# Mutating a helical minibinder against MraZ

The surface in question belongs to MraZ, a transcriptional regulator from Entomoplasmatales. It takes in the start of the target chain, neighboring strands and loops, and a helical stretch at the C-terminal end, where hydrophobic and charged side chains are interspersed. The binder is a 67-residue minibinder with three helices. All structures and binding effects described here are computed, and none is measured.

Target sequence: MLFFGTYDHNLDDKQRLTIPSKMRNKILNSTVYVSKGFEGSLEMRTEEEFEKWSSQILNLSSFNKETRMITREIIANTHEVEIDKIGRIKIPNNLLKLANIEKSVYILGMGDRVEIWDQKSYDNYQNDNSDRMEEIAETIYQGLNK

Starting binder: MSFQERIKKILEKALKEFEERLKENGEFDYELFMQLFRLAVYFGDPKLVDKLEDLYELAEEIKKKNQ

This is the structural model for those sequences.
């Protein structure tokens, strides 16, 4: 089960975000897990996808100090969040601060997760990484032809 | 040619290759597909993202038939 689509939304005055109906319809229960991503976004996962992802990270933490530091940061900033009856989540204030989210967001289906970006931060991210995107595209295409 | 045009051409070539391999041989590298999909999202081309979603749905349909 994958999340697809790109959406432009605003938080409301109570820091709630409406989950697009196509994404909400793929969430089997009323609970999701929201964490801080590595590149400036928040990441929302179903319980099943969060368990897969967190298990992978916990396995890494057994190998060295650096992976344990990353694991602690991720776990400390992950919140179990309820989806209300009309399909909204209330984003914890500390996560909004960590992701620099003010009001206007992009909601991006990324397959195993949904990414939530402050729109200004995302626009800067795209601009800063434009040359790198071309390199990545070429690498992916070359991998197909092998 | 602009940066955006170059990226779009590479992504379209990759999409076509995925489609051909899937339809001709039933081959679908999910890990590489997800890399392409996420890049298309970051590139911000909604039509390309839609085509990739359709291709994923086709791959899942084929997988279910073979089970």
């Amino acid at each position: 089960m994958l999340f697809f689509g790109t959406y432009d939304h605003n938080l409301d005055d109570k820091q709630r975000l409406t989950i697009p109906s196509k994404m909400r319809n793929k969430i089997l229960n009323s609970t999701v897990y929201v964490s801080k991503g590595f590149e400036g976004s928040l990441e929302m996962r179903t319980e099943e996808e969060f368990e897969k992802w967190s298990s992978q990270i916990l396995n890494l933490s057994s190998f060295n100090k650096e992976t344990r530091m990353i694991t602690r940061e991720i776990i400390a900033n992950t919140h179990e969040v309820e989806i209300d009856k009309i399909g909204r989540i209330k984003i914890p204030n500390n996560l909004l601060k960590l992701a620099n989210i003010e009001k206007s967001v992009y909601i991006l289906g990324m397959g195993d997760r949904v990414e939530i970006w402050d729109q200004k931060s995302y626009d800067n991210y795209q601009n800063d990484n434009s040359d790198r995107m071309e390199e990545i595209a070429e690498t992916i295409y070359q991998g197909l032809n092998k | 040619m602009s940066f955006q045009e170059r990226i779009k051409k590479i992504l379209e070539k990759a999409l076509k290759e995925f489609e051909e391999r899937l339809k001709e041989n039933g081959e679908f590298d999910y890990e590489l597909f997800m890399q392409l999909f996420r890049l298309a999202v970051y590139f911000g081309d909604p039509k390309l993202v839609d085509k990739l979603e359709d291709l994923y749905e086709l791959a899942e349909e084929i997988k279910k038939k073979n089970q």

Each step mutates the working design, meaning the best binder so far. At the outset this is the starting binder, which the model cannot place on the target with confidence.

## Step 1: Glu53→Asp

Binder Glu53, in helix 3, has no contacts that can be reliably assigned. Versus the working design, Glu53→Asp is predicted to bind worse. Aspartate keeps the charge with a shorter reach, but the placement remains too uncertain to tie the result to any contact. Glu53 stays.

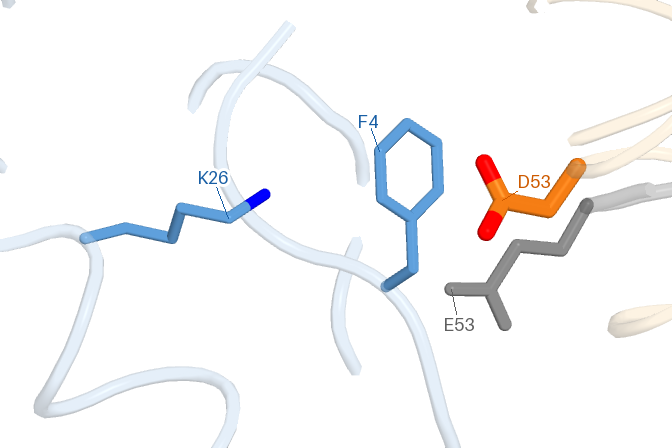
Glu53→Asp near target Phe4 and Lys26, with the old side chain in gray, the new one in orange and target residues in blue. The close-ups each come from a single predicted structure, whose polar contacts are dashed; some don't hold up in repeat predictions, and the text doesn't count them.

## Step 2: Arg38→Leu

Binder Arg38 sits in helix 2, its partners unknown. The binder carrying Arg38→Leu underperforms the working design in predicted binding. A long, positive side chain has become a shorter hydrophobic one, but without a trustworthy complex the cause is open. Arg38 stays.

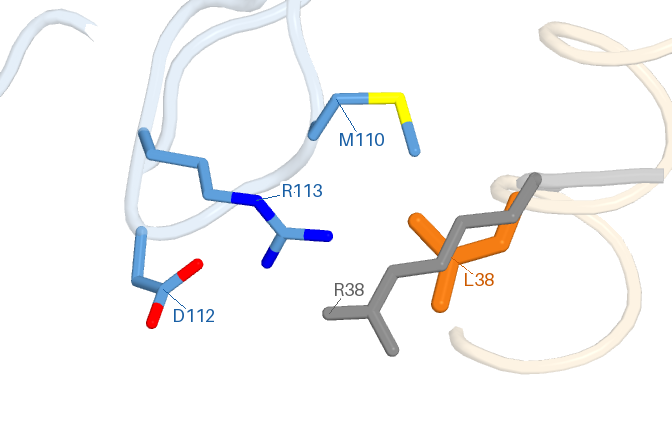
Arg38→Leu near target Met110, Asp112 and Arg113.

## Step 3: Phe18→Ala and Leu32→Met

Binder Phe18 in helix 1 and Leu32 in helix 2 likewise have no dependable contacts. With Phe18→Ala and Leu32→Met, the binder is expected to bind the target less readily. One mutation removes a ring and the other adds flexibility, yet the position on the target is still unsettled and neither can be singled out. Both are dropped.

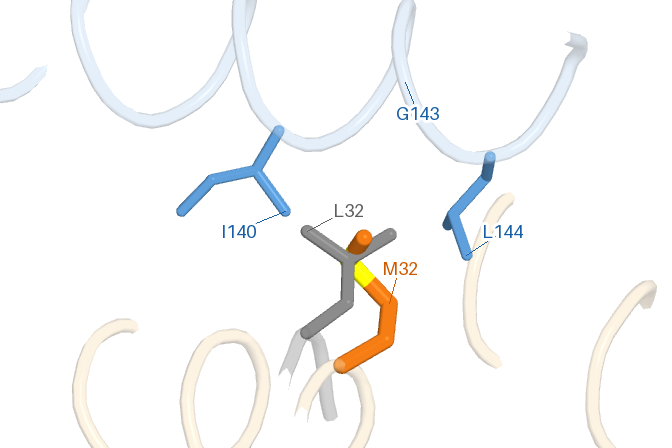
Leu32→Met near target Ile140, Gly143 and Leu144.

## Step 4: Leu36→Asp and Glu53→Tyr

This step pairs binder Leu36 in helix 2 with Glu53, neither of which has established partners. The modelled interaction between the target and this variant suffers. Aspartate generally favors a helix less than leucine does, and tyrosine removes a charge, but the docking is too doubtful to support either explanation. Neither mutation is kept.

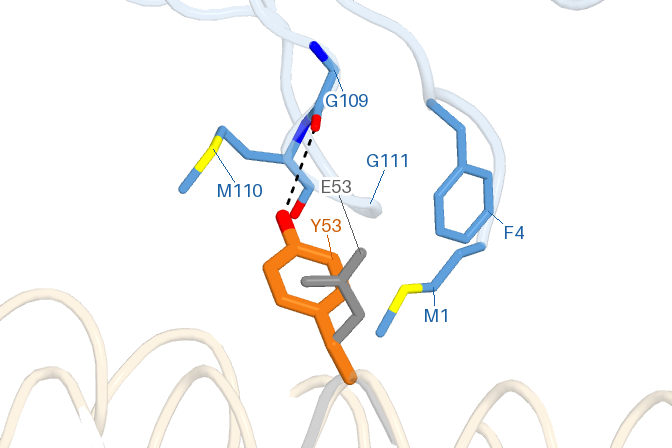
Glu53→Tyr near target Met1, Phe4, Gly109, Met110 and Gly111, with the old binder laid onto the new pose.

## Step 5: Tyr30→Phe and Tyr42→Phe

Binder Tyr30 and Tyr42 lie toward opposite ends of helix 2, with no reliable contacts. The binder with Tyr30→Phe and Tyr42→Phe is predicted to outbind the working design, and both mutations are carried forward.

The complex now takes a defined shape. Phe30 rests on target Leu2. Phe42 nestles among target Tyr125, Gln126, Asn129, Ser130 and Met133, with a backbone hydrogen bond to Gln126. Each mutation removes a hydroxyl, which plausibly makes the ring cheaper to bury, though their contributions cannot be separated.

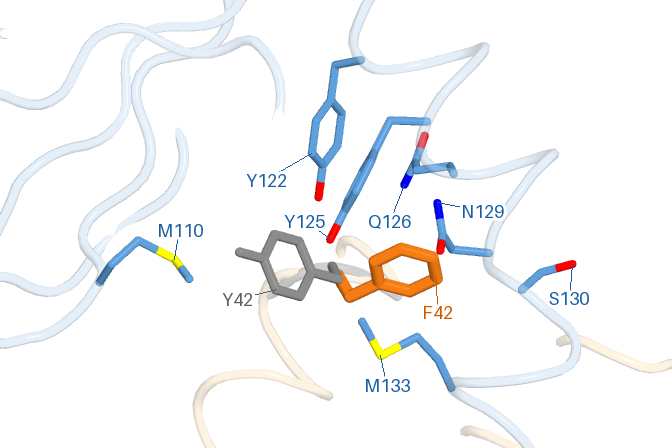
Tyr42→Phe among target Met110, Tyr122, Tyr125, Gln126, Asn129, Ser130 and Met133.

## Step 6: Leu32→Tyr

Binder Leu32 lies against target Ile140 and Leu144. Versus the working design, Leu32→Tyr is computed to bind about equally well.

Tyr32 touches only Ile140, while binder Lys13 and Ala14 take up contact with Leu144. Binder Phe3, Arg6 and Ile10 lose their links to target Ser130, Glu134 and Ala137, respectively. The gains and losses may roughly cancel. Leu32 stays.

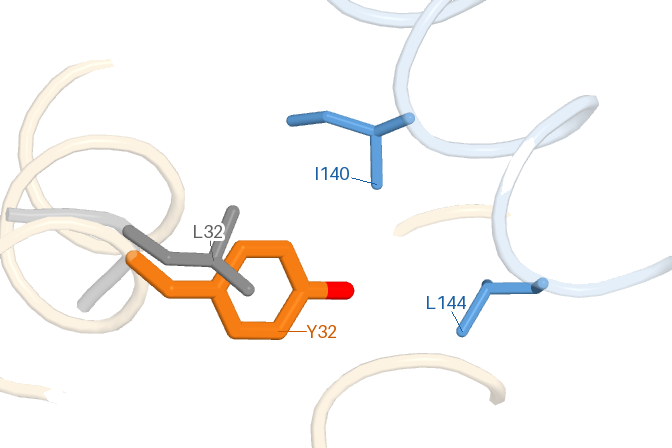
Leu32→Tyr beside target Ile140 and Leu144.

## Step 7: Glu17→Gln

Binder Glu17, in helix 1, leans on target Leu144. The binder carrying Glu17→Gln about matches the working design in predicted binding. Gln17 exchanges that contact for a hydrogen bond to target Asn145, which suggests that the negative charge matters little here. The mutation is not kept.

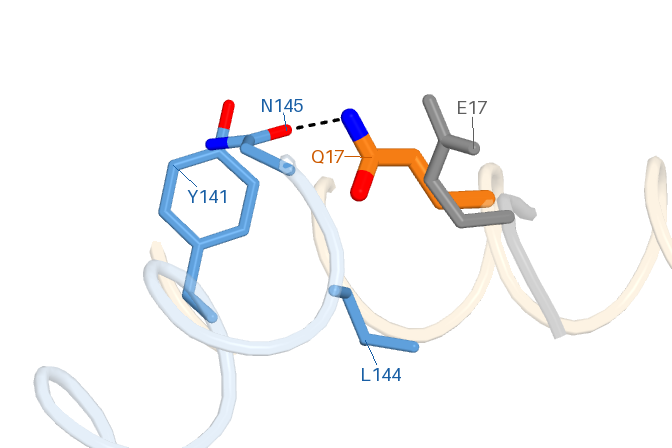
Glu17→Gln near target Tyr141, Leu144 and Asn145.

## Step 8: Phe3→Gln and Asp54→Ala

Binder Phe3, at the start of helix 1, contacts target Ser130 and Glu134. Asp54, in helix 3, has no lasting contact with the target. With Phe3→Gln and Asp54→Ala, the binder is expected to bind more readily, and both join the working design.

Gln3 stays against Ser130 and hydrogen-bonds to target Ser130, Asp131 and Glu134, while Ala54 remains off the interface. Binder Ile7, Phe18 and Leu39 gain contact with target Met133, Leu144 and Ile140, respectively, although binder Ile10 leaves target Tyr141 and binder Phe42 leaves Ser130. An amide seems better suited than a ring to this polar patch. Alanine may also stabilize helix 3, so the credit belongs to the pair.

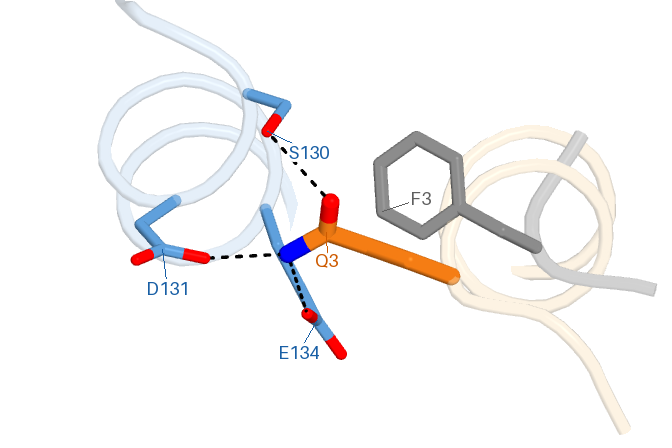
Phe3→Gln beside target Ser130, Asp131 and Glu134.

## Step 9: Phe37→Leu

Binder Phe37, midway along helix 2, sits against target Phe4, Gly109 and Met110. The modelled interaction between the target and the Phe37→Leu variant benefits, and the mutation is kept.

Leu37 retains Phe4 and Met110, and binder Met34 now reaches target Gly111. Binder Leu32 loses target Ile140, and hydrogen bonds involving the backbone disappear between binder Arg38 and target Met110 and between binder Phe42 and target Tyr122. Given these losses, the contacts do not fully explain the gain. The smaller hydrophobic side chain may let the helix settle more comfortably against the target loop.

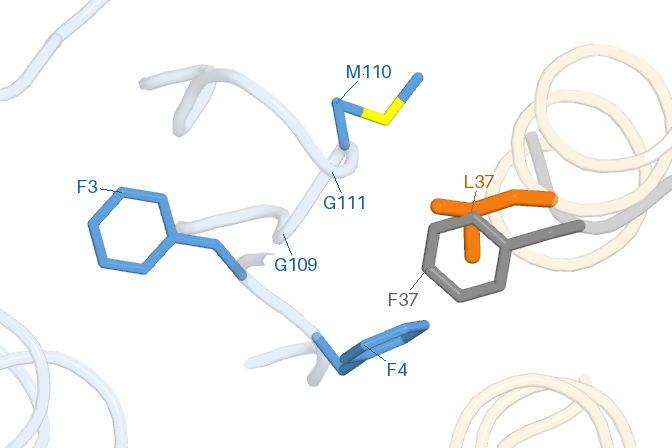
Phe37→Leu near target Phe3, Phe4, Gly109, Met110 and Gly111.

## Step 10: Leu32→Lys

Binder Leu32 now touches only target Leu144. The binder with Leu32→Lys is predicted to underperform the working design.

Lys32 still reaches Leu144, but binder Leu37 loses target Met110. Since the local contact survives, the cost may come from a shift farther along helix 2, in this particular design, more than from the charge itself. Leu32 stays.

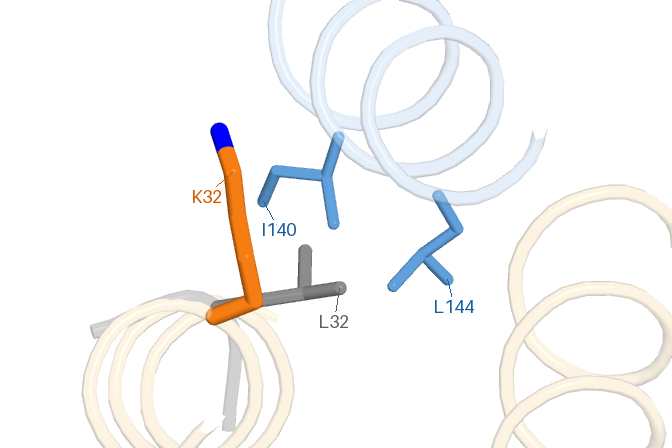
Leu32→Lys beside target Ile140 and Leu144.

## Step 11: Arg21→Gln and Glu53→Asn

Binder Arg21, in helix 1, lies against target Leu144 and hydrogen-bonds to its backbone. Binder Glu53 touches target Phe4 and forms salt bridges with target Lys22 and Lys26. Versus the working design, the double mutant is computed to bind worse.

Gln21 falls out of contact, and Asn53 keeps Phe4 without the salt bridges. Binder Glu17 also loses Leu144, while binder Gln3 gains packing with target Glu134. Either mutation could be responsible. A need for both length and negative charge at position 53 would fit the earlier aspartate and tyrosine results, uncertain as those structures are. Both mutations are dropped.

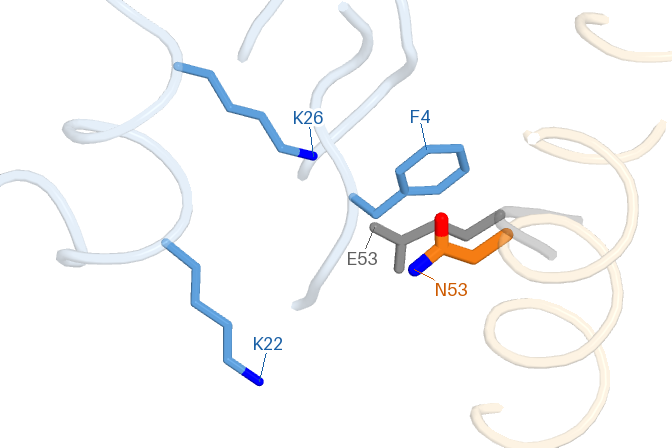
Glu53→Asn near target Phe4, Lys22 and Lys26.

## Step 12: Phe43→Val

Binder Phe43, at the end of helix 2, rests on target Met133. The binder carrying Phe43→Val outperforms the working design in predicted binding and replaces it.

Val43 makes no persistent contact with the target, but binder Leu32 regains target Ile140. The contacts offer only a partial explanation. Removing a bulky ring next to binder Phe42 may allow the rest of the helix to sit better.

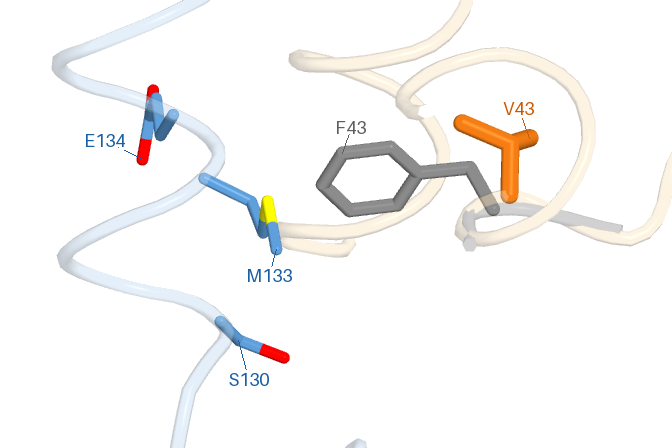
Phe43→Val near target Ser130, Met133 and Glu134.

## Step 13: Glu20→Lys and Leu32→Lys

Binder Glu20, in helix 1, is off the interface, while Leu32 touches target Ile140 and Leu144. With Glu20→Lys and Leu32→Lys, the binder is expected to bind about as before.

Lys20 finds no partner, and Lys32 keeps only Leu144. Binder Phe18, Leu36 and Val41 pick up target Leu144, Ile140 and Thr6, respectively, while binder Ile10 loses target Glu138 and Tyr141. The new packing may offset the losses. The contrast with step 10 suggests that the effect of Lys32 depends on the rest of the binder. Neither mutation is kept.

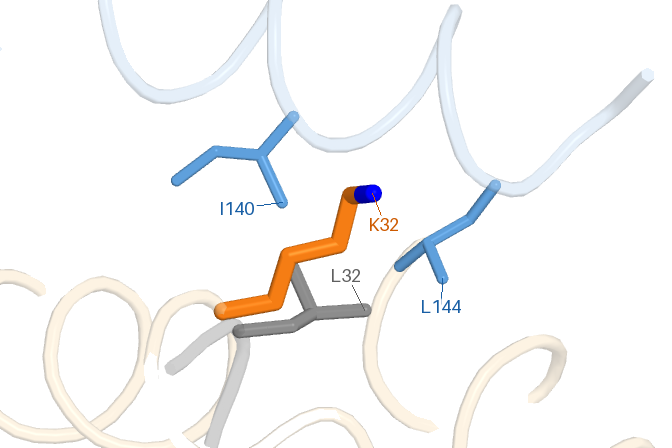
Leu32→Lys next to target Ile140 and Leu144.

## Step 14: Phe18→Leu

In the current working design, binder Phe18 has no regular contact with the target. The modelled interaction between the target and the Phe18→Leu variant is essentially unaffected.

Leu18 also stays clear of the target. Binder Gln3 gains a hydrogen bond to the backbone of target Ser130 and packing with target Glu134, while binder Arg6 loses its packing there and binder Arg21 and Leu32 lose theirs with target Leu144. Leucine appears to be an adequate hydrophobic substitute, but Phe18 stays.

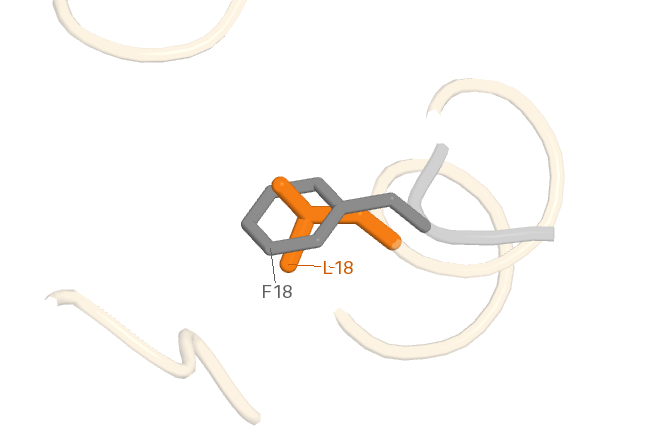
Phe18→Leu, with no target residue close enough to be drawn.

## Step 15: Glu17→Gln

Binder Glu17 still leans on target Leu144, now in a design that has changed since step 7. The binder with Glu17→Gln is predicted to roughly match the working design. This time Gln17 keeps the Leu144 contact, probably through the carbon stem that the two side chains share. Glu17 stays.

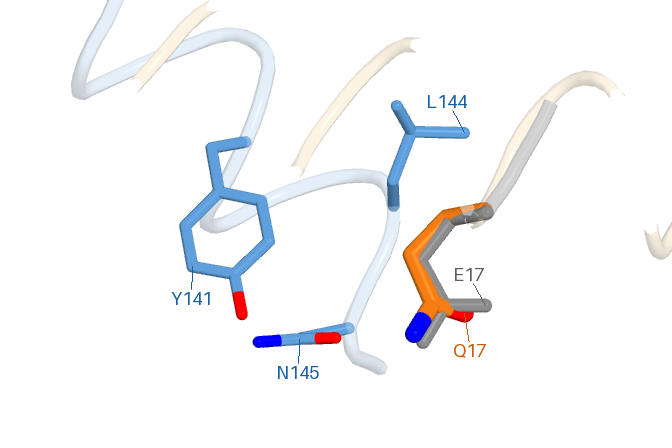
Glu17→Gln beside target Tyr141, Leu144 and Asn145.

## Step 16: Gln4→Pro

Binder Gln4, near the start of helix 1, only grazes target Gln126 and Ser130. Versus the working design, Gln4→Pro is computed to bind about equally well.

Pro4 makes no lasting contact, and binder Ile10 loses target Tyr141. Proline is often tolerated in the first turn of a helix, and the glutamine apparently contributes little. The mutation is not kept.

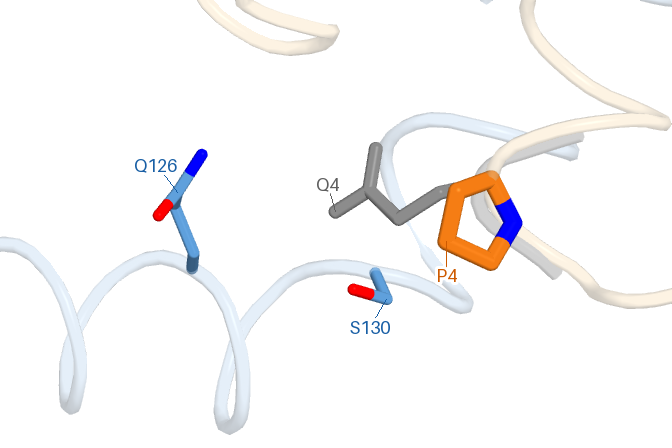
Gln4→Pro near target Gln126 and Ser130.

## Step 17: Gln4→Arg and Phe42→Leu

Binder Gln4 brushes target Gln126 and Ser130, while Phe42 sits among target Tyr125, Gln126, Asn129, Ser130 and Met133. The binder carrying Gln4→Arg and Phe42→Leu underperforms the working design in predicted binding.

Arg4 has no stable partner. Leu42 keeps Tyr125, Met133 and the backbone hydrogen bond to Gln126 and adds target Tyr122, but gives up packing with Gln126, Asn129 and Ser130. Elsewhere, binder Ile10 loses target Glu138 and Tyr141. Binder Gln3, Leu11 and Leu36 gain contacts, and binder Arg38 moves away from the like-charged target Arg132, evidently without making up the difference.

Since position 4 tolerates proline, the loss of the broad ring at 42 is the likelier cause, although it is not tested alone. Both mutations are dropped.

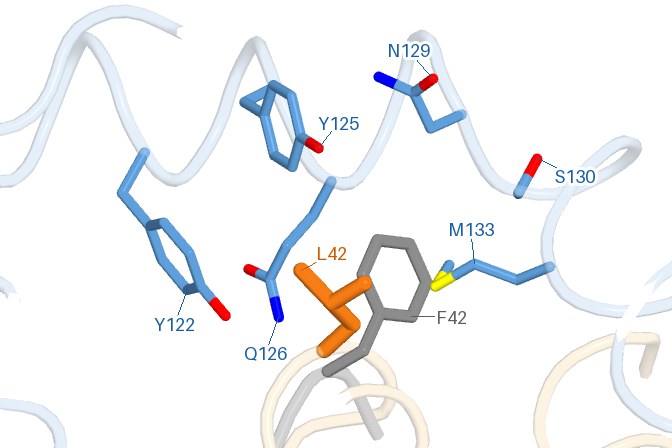
Phe42→Leu among target Tyr122, Tyr125, Gln126, Asn129, Ser130 and Met133.

## Step 18: Ile10→Thr and Leu58→Lys

Binder Ile10, in helix 1, contacts target Ala137, Glu138 and Tyr141. Leu58, in helix 3, is off the interface. With Ile10→Thr and Leu58→Lys, the binder is expected to bind much as before.

Thr10 keeps the same neighbors and adds a hydrogen bond to Glu138, while Lys58 stays out of contact. Threonine is branched like isoleucine, and its new bond may compensate for its smaller hydrophobic surface. Neither mutation is kept.

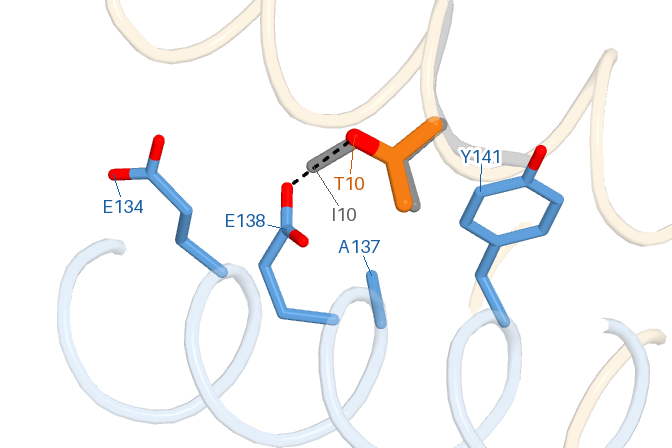
Ile10→Thr near target Glu134, Ala137, Glu138 and Tyr141.

## Step 19: Glu20→Lys

Binder Glu20 has no consistent partner on the target. The modelled interaction between the target and the Glu20→Lys variant is about unchanged. Lys20 also makes no contact, and binder Ile10 loses target Tyr141. The charge reversal probably lies too far from the interface to matter. Glu20 stays.

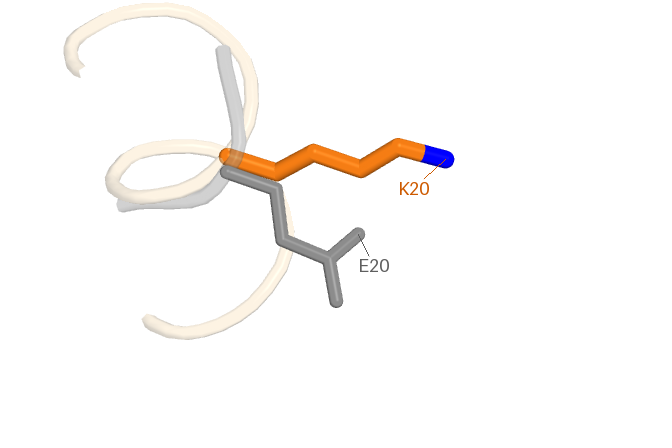
Glu20→Lys, with no target residue near enough to be drawn.

## The best design

The best design is the one reached in step 12, carrying Phe3→Gln, Tyr30→Phe, Phe37→Leu, Tyr42→Phe, Phe43→Val and Asp54→Ala. It is predicted to bind far better than the starting binder, with a confidently modelled interface.

Final binder: MSQQERIKKILEKALKEFEERLKENGEFDFELFMQLLRLAVFVGDPKLVDKLEALYELAEEIKKKNQ

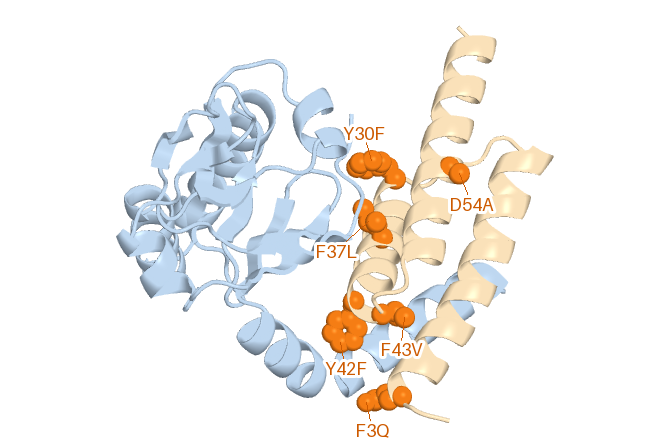
The whole final complex, with the target in pale blue, the binder in pale orange and the side chains that differ from the start as orange spheres.

## What this target wants from a binder

The predictions favor a largely hydrophobic face on binder helix 2. Phe30 and Phe33, helped by Tyr56 from helix 3, cover the patch formed by target Leu2 and Phe4. Binder Leu37 and Val41 flank target Met110, while binder Leu32 and Leu39 meet the target's C-terminal helix. Size matters along this face: phenylalanine appears to suit position 42, beside target Tyr125 and Met133, whereas leucine at 37 and valine at 43 are each favored over that ring.

Around this core, the predictions favor polar side chains matched to their neighbors. Binder Gln3 hydrogen-bonds to target Asp131 and Glu134, and binder Arg6 pairs with Glu134. Binder Arg21 reaches the backbone of target Leu144, Arg38 pairs with target Glu39, and Glu53 with target Lys22 and Lys26. Binder positions 4, 10, 17, 18 and 20 tolerate at least one substitution without gain.

The predictions argue against shortening or neutralizing Glu53, against leucine at 38 and, depending on context, against lysine at 32. Replacing Arg21 or shrinking Phe42 also looks unfavorable, although each is tested only alongside another mutation.